Side chain swaps in a minibinder against a cyanobacterial phosphatase-like domain

The starting design was a 91-residue minibinder that rested several strands and loops against a surface made mostly of target loops. The target was the beta-lactamase hydrolase-like protein phosphatase-like domain-containing protein from Cyanobacteriota, possibly just one domain of it.

Target sequence: MFKNITENLAVGSITDVETLTEIQEKGYKTLIDLCPLAEGNKLDEATMKNLGFDYVSIPVSMQTLNQQTLNSFITAVKESSQPIYTRCASGLRASVFTLITLAMQEHWTEEKYQREFNTLGLQHKPNCPLADFAHTCLTE

Starting binder: GVKTKRVRGEVYEVLPGVSKKIAELEVEVEEDANEFYDEDDENTVPMVVMKAVEEKLGWDIIDDTEYPENDPLLAIFEVDGKRYYAVWEVV

Backbone model:
């Protein structure tokens, strides 16, 4: 999965060196990695820097699915060199965090957030922790 | 008539600092299948996907697969000390 959210923000699940090289050659400057170390699929910082990315690790697990982690992500999006590619294992966490960030920056309603999320071909389920988190962030 | 949906899956081997795709698969699941893992329900989307992964790769992995709660599209497992993960999407 690799999908542009805006001209400067993309999300996905790309982890292989050949495709990451293509992403970097398209002009992407920052890679934000949401995978926790415990999942085993966290990318290596030195490897990503050698490919040409500024690398930012912001692990999102059940223990870190909270406002403090979202604030770190929002700060990273604001302060990092664009364009930014944000990844996790499936692309789902990357999509949620990126869309919440845009919703807060552009003052979206929750209905607009849901439409944009569904445009990515994704659907929230009522009992999904990511869905509960997004709802909380956008109504508080 | 039970309606079905198509689910596309990918399996990755975890390597130092990267991951390598080692398999792709596609399965049909019931339209209203539970999208979250439930050990008592063989027809959940994760279970149907992981049974297909097991069949495709010839591995015995169902009982040792982890399903992180904050990502219903992800399963993690090990075979012979090597780490893998599967991800999927409804197509």

Every structure and binding outcome here came from a prediction, and nothing was measured.

Binder Asp71 hydrogen bonded to target Ser90 and formed a salt bridge with Arg93, while its loop neighbours lay against target Ser61, Met62, Leu92 and Cys128. The binder's strands covered target Ala38 to Asn41, Ala89 and Ser90. Elsewhere, binder Glu35 and Phe36 met target Lys125, and binder Gly17 and Ser19 hydrogen bonded to target Asp44 and Thr15, respectively. Each candidate was a single swap in the binder, made on the best design so far and compared with it.

The first candidate was Glu69Phe, at a loop position that lay against target Met62. The modelled interaction got much weaker, and the binder could no longer be placed reliably. That left no contacts to interpret, though a bulky ring may have been a poor substitute for a flexible, charged side chain.

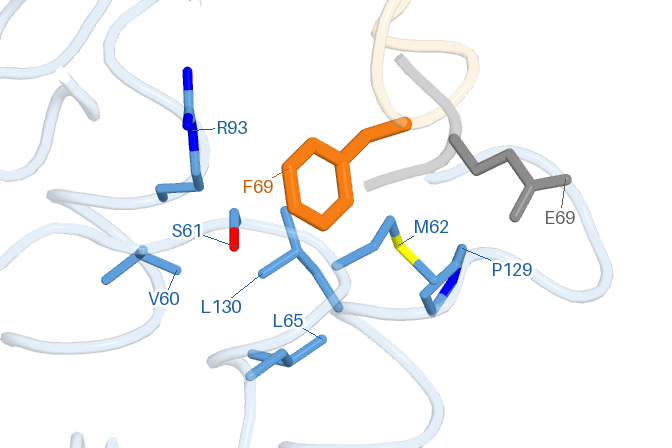
Glu69Phe near target Ser61, Met62 and Pro129, with the old side chain gray, the new one orange and target residues blue. Dashes in these pictures mark polar contacts in a single prediction; a bond that most other predictions lack is treated as absent in the text.

Pro72Ala replaced a loop proline that sat against target Leu92 and Cys128. It was predicted to impair binding severely. Alanine touched target Lys125 instead, binder Leu73 came away from target Leu92, and binder Arg83 lost its hydrogen bond to the backbone of target Ala38. The proline ring probably both supplied packing and held the loop in shape.

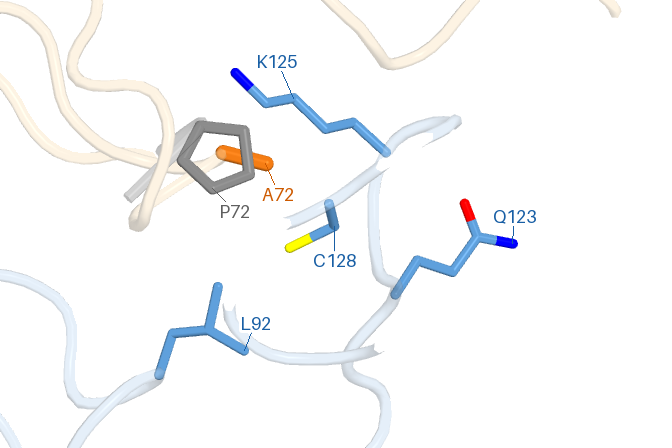
Pro72Ala with target Leu92, Lys125 and Cys128.

Tyr85Phe removed the hydroxyl from a residue on the fourth strand that contacted target Asn41 and Ala89. This was predicted to diminish binding. Phenylalanine kept Asn41 but lost Ala89. The tyrosine had shown no hydrogen bond to the target in this design, so its hydroxyl may have mattered for reach or for positioning the ring.

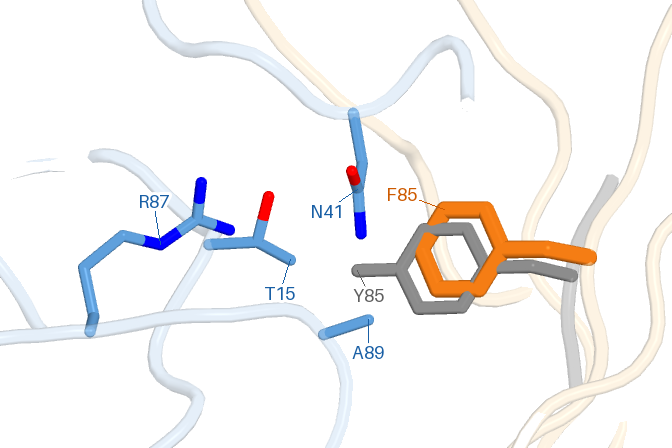
Tyr85Phe with target Thr15, Asn41 and Ala89.

On the first strand, Val14Thr changed a residue resting on target Gly40. The swap was predicted to be tolerated, with no real gain, and was not kept. Threonine, which is shaped much like valine, still touched Gly40. Binder Tyr12 and Ser19 picked up packing against target Thr15 without evident benefit.

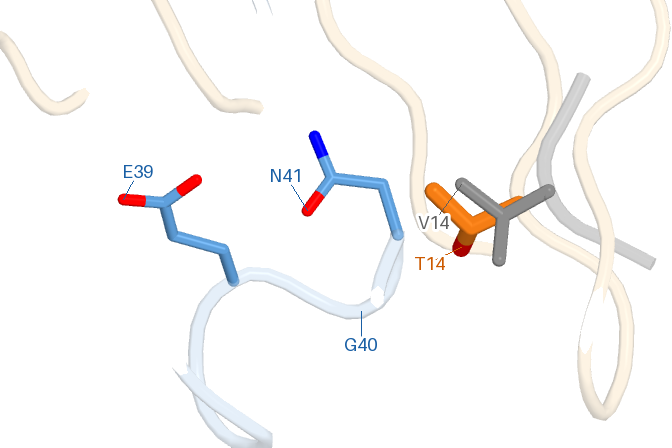
Val14Thr beside target Glu39, Gly40 and Asn41.

Asp71Pro replaced the loop residue that bonded to target Ser90 and Arg93. It was predicted to be very damaging, and no dependable bound arrangement emerged. Proline cannot make the carboxylate's polar interactions, and it may also have distorted the loop.

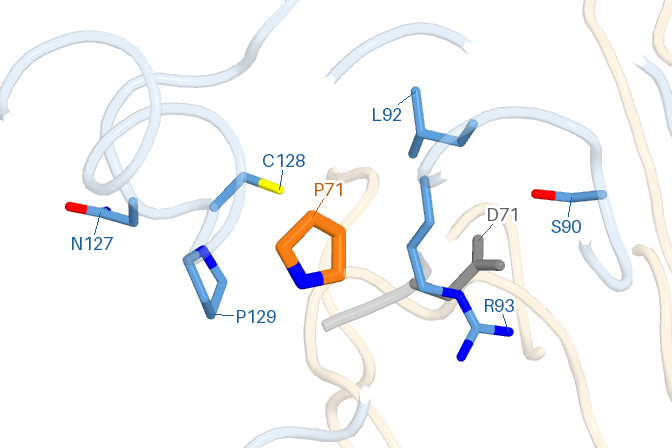
Asp71Pro laid onto the earlier design's pose, with target Ser90, Leu92 and Arg93.

Asp71Tyr exchanged the same partner of Ser90 and Arg93 for an aromatic residue. Again the modelled interaction became far weaker, with the binder's position uncertain. Tyrosine can hydrogen bond, but it is uncharged and much larger, so it probably could not stand in for aspartate.

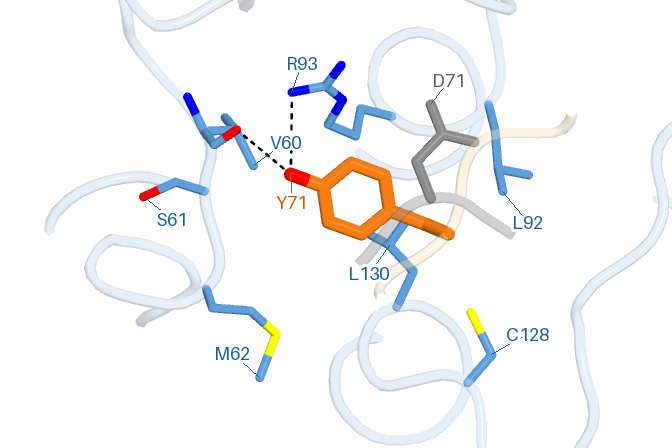
Asp71Tyr among target Met62, Leu92 and Arg93.

Tyr85Leu put a branched aliphatic side chain where the ring had met target Asn41 and Ala89. Predicted binding fell sharply. Leucine still touched both residues, but distant contacts changed: binder Glu35 and Phe36 traded their packing on target Lys125 and Cys128, respectively, for contacts around Gln123, and binder Glu69 left target Met62. The different shape may have altered how the wider interface settled.

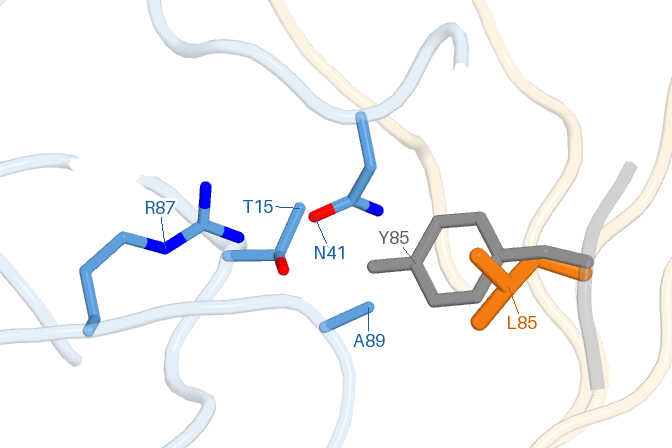
Tyr85Leu with target Asn41, Arg87 and Ala89.

Phe36Val shrank a loop residue lying against target Lys125 and Cys128. The modelled interaction was essentially unchanged, and phenylalanine stayed. Valine only grazed Lys125, which suggested that the ring's packing contributed little.

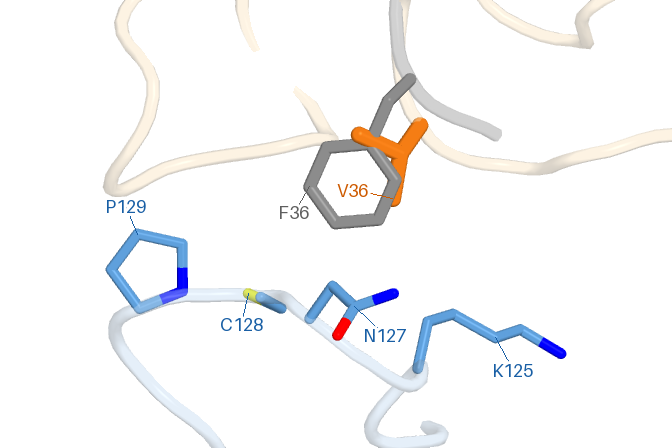
Phe36Val near target Lys125, Asn127 and Cys128.

Tyr85Ser replaced the ring over target Asn41 and Ala89 with a small polar side chain. The swap was predicted to impair binding. Serine made only a glancing contact with target Glu39, and the binder shifted, with its Phe36 moving from target Cys128 to Gln123 and His124 and its Glu35 and Leu73 losing some packing. A hydroxyl alone was apparently not enough. Since leucine had fared worse than either serine or phenylalanine, tyrosine's particular shape seemed to count for more than bulk.

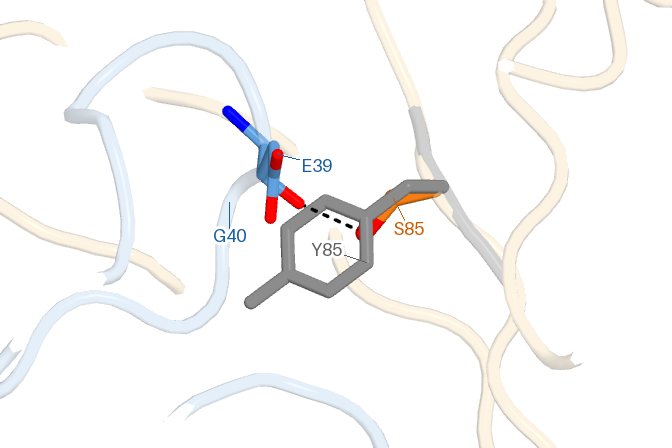
Tyr85Ser with the old binder laid onto the new pose, beside target Glu39 and Gly40.

Glu69Val returned to the loop position against target Met62. The modelled interaction got weaker. Valine still touched Met62, so the contacts did not explain the loss. Taken with the phenylalanine result, it hinted that this position preferred a polar or flexible residue despite its hydrophobic neighbour.

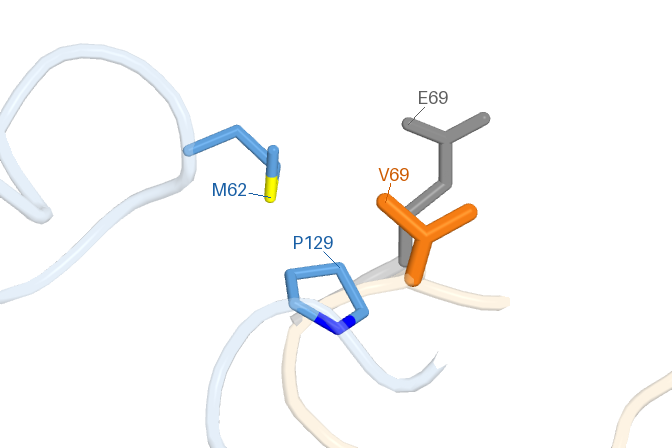
Glu69Val with target Met62 and Pro129.

Asp71Leu placed a nonpolar residue of roughly similar shape at the position that engaged target Ser90 and Arg93. It was predicted to diminish binding greatly, and the model gave no trustworthy placement. Shape evidently could not make up for the missing hydrogen bond and charge.

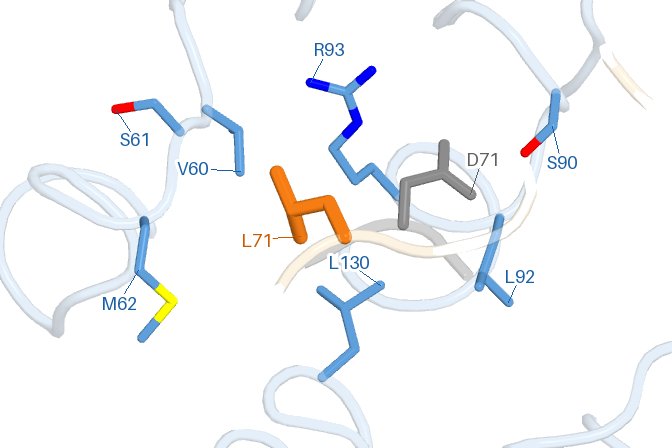
Asp71Leu with target Ser90, Leu92 and Arg93.

Val87Ala trimmed a fourth-strand residue that covered target Ala89 and Ser90. The predicted damage was large. The binder had no well-defined position afterwards, perhaps because alanine was too short to reach these small target residues and left a gap.

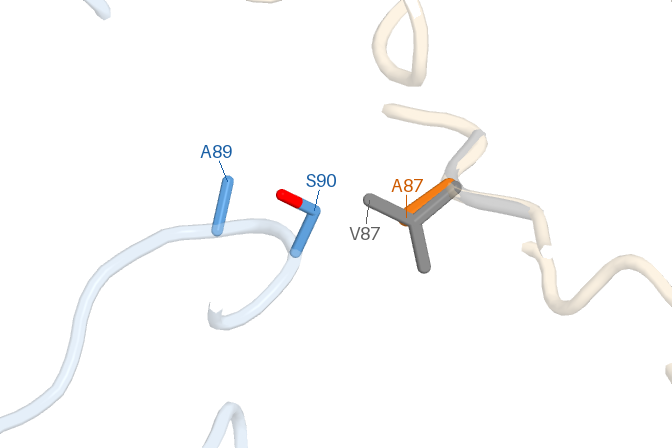
Val87Ala opposite target Ala89 and Ser90.

Asn70Thr changed the loop residue resting on target Ser61 and Met62. It was predicted to improve binding, and this candidate became the best design so far. Threonine touched the same residues, so the contacts offered no clear cause. Its branched side chain may have steadied the loop or fitted more snugly against the methionine.

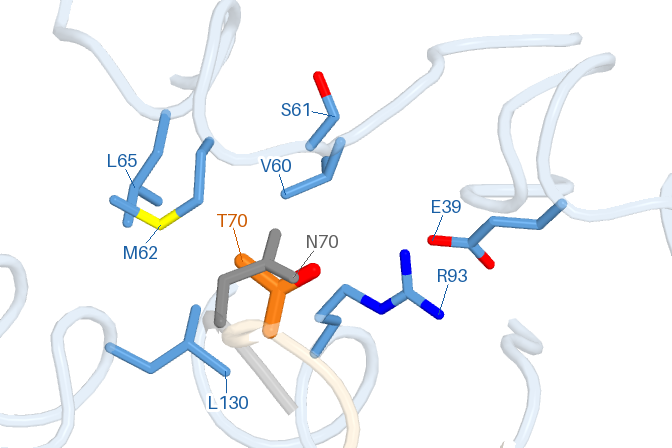
Asn70Thr near target Ser61, Met62 and Arg93.

Val87Ile was made on the Thr70 design, in which the valine no longer held a consistent contact with the target. The modelled interaction got stronger, and the swap was carried forward. Isoleucine restored the packing on target Ala89 and Ser90. Its extra carbon probably closed the distance while keeping the branching that suits a strand, which also fitted the loss seen with alanine.

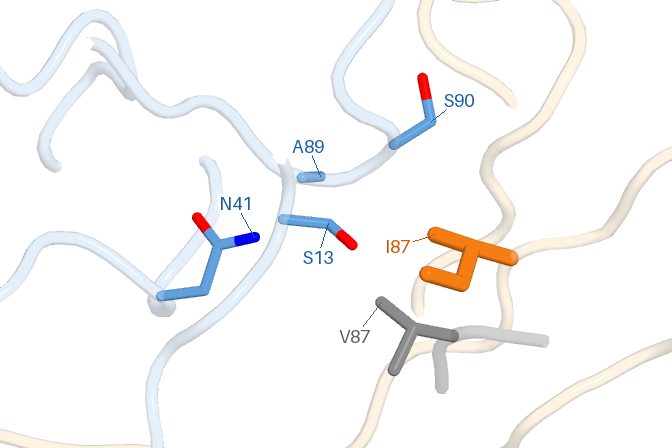
Val87Ile with target Asn41, Ala89 and Ser90.

Val18Glu altered a second-strand residue that leaned on target Val17. It was predicted to boost binding and joined Thr70 and Ile87 in the best design so far. Glutamate kept that packing and added a hydrogen bond to the backbone of target Val17. Binder Ser19 gained a backbone hydrogen bond with target Asp16 and binder Tyr85 a hydrogen bond to target Thr15, while binder Gly17 lost its link to target Asp44. A carboxylate is a good acceptor for a backbone amide, and it may have drawn the strand closer to this stretch of the target.

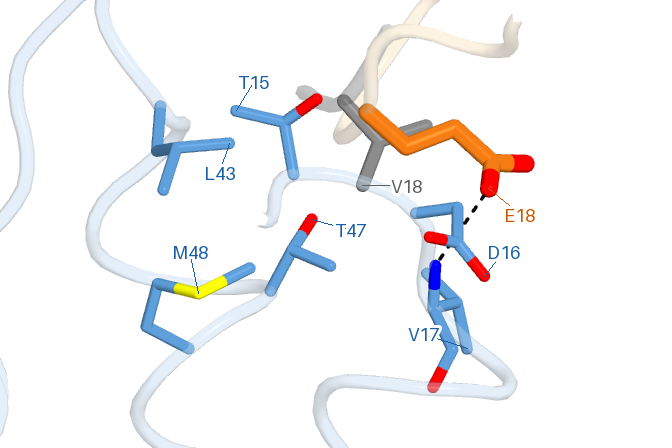
Val18Glu alongside target Thr15, Asp16 and Val17.

Further along that strand, Lys20Arg replaced a residue that just brushed target Asp16. The swap was predicted to be neutral and was not adopted. Arginine made the same marginal contact, so exchanging one positive charge for another apparently offered nothing new.

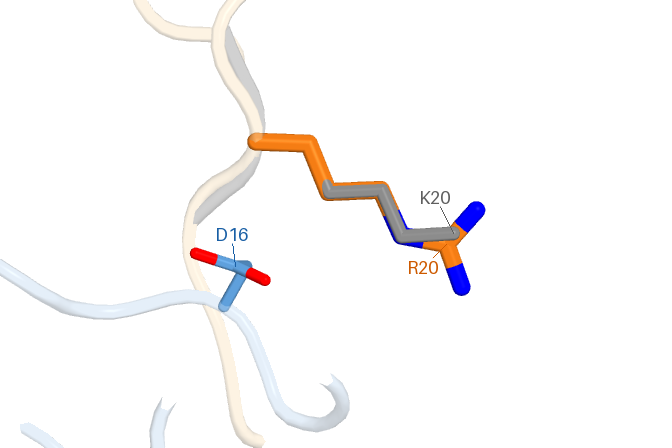
Lys20Arg near target Asp16.

Phe36Val was then tried on the updated design, where the ring still lay against target Lys125 and Cys128. Once more it was predicted to be tolerated without being advantageous, and phenylalanine was retained. This time valine only skimmed target Pro126, supporting the idea that the aromatic contact was dispensable.

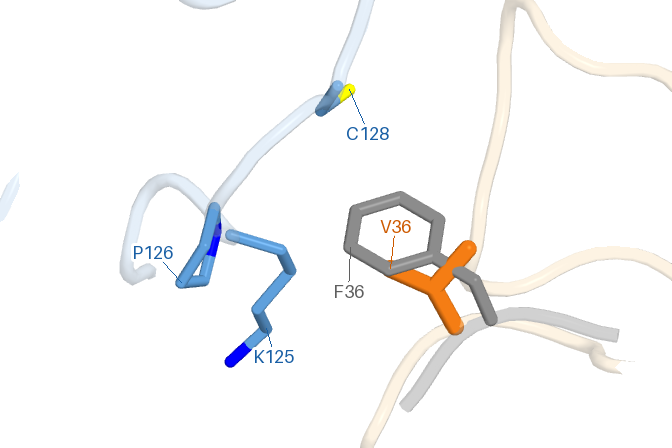
Phe36Val with target Lys125, Pro126 and Cys128.

Asp71Asn turned the carboxylate that bonded to target Ser90 and Arg93 into an amide. The modelled interaction weakened drastically, leaving no reliable placement. Asparagine is nearly the same size and can still hydrogen bond, so this was the clearest sign that the negative charge mattered. Proline, tyrosine and leucine had all removed it too.

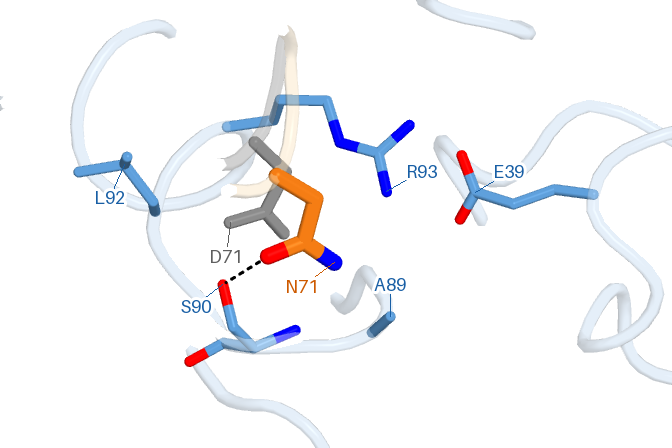
Asp71Asn with target Ala89, Ser90 and Arg93.

The best design overall was Val18Glu + Asn70Thr + Val87Ile. Its modelled interaction was much stronger than that of the starting design, and its interface was predicted with confidence.

Final binder: GVKTKRVRGEVYEVLPGESKKIAELEVEVEEDANEFYDEDDENTVPMVVMKAVEEKLGWDIIDDTEYPETDPLLAIFEVDGKRYYAIWEVV

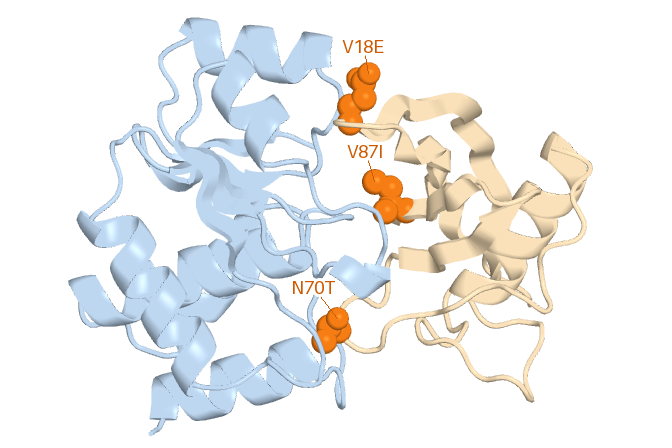
The whole final complex, with the target pale blue, the binder pale orange and the side chains that differ from the start as orange spheres.

For this target, the predictions favored above all an aspartate at binder position 71, facing target Ser90 and Arg93. Around it they preferred proline at 72 against target Leu92 and Cys128, threonine at 70 against target Ser61 and Met62, and glutamate at 69. On the strands they favored isoleucine at 87 to reach target Ala89 and Ser90, tyrosine at 85 by target Asn41 and Thr15, and glutamate at 18 to hydrogen bond with the backbone of target Val17.

Binder positions 14, 20 and 36 were indifferent to the swaps tried. The predictions argued against removing the charge at 71, replacing Pro72 with alanine, shortening the side chain at 87, putting a hydrophobic residue at 69, or giving up the ring or hydroxyl of Tyr85.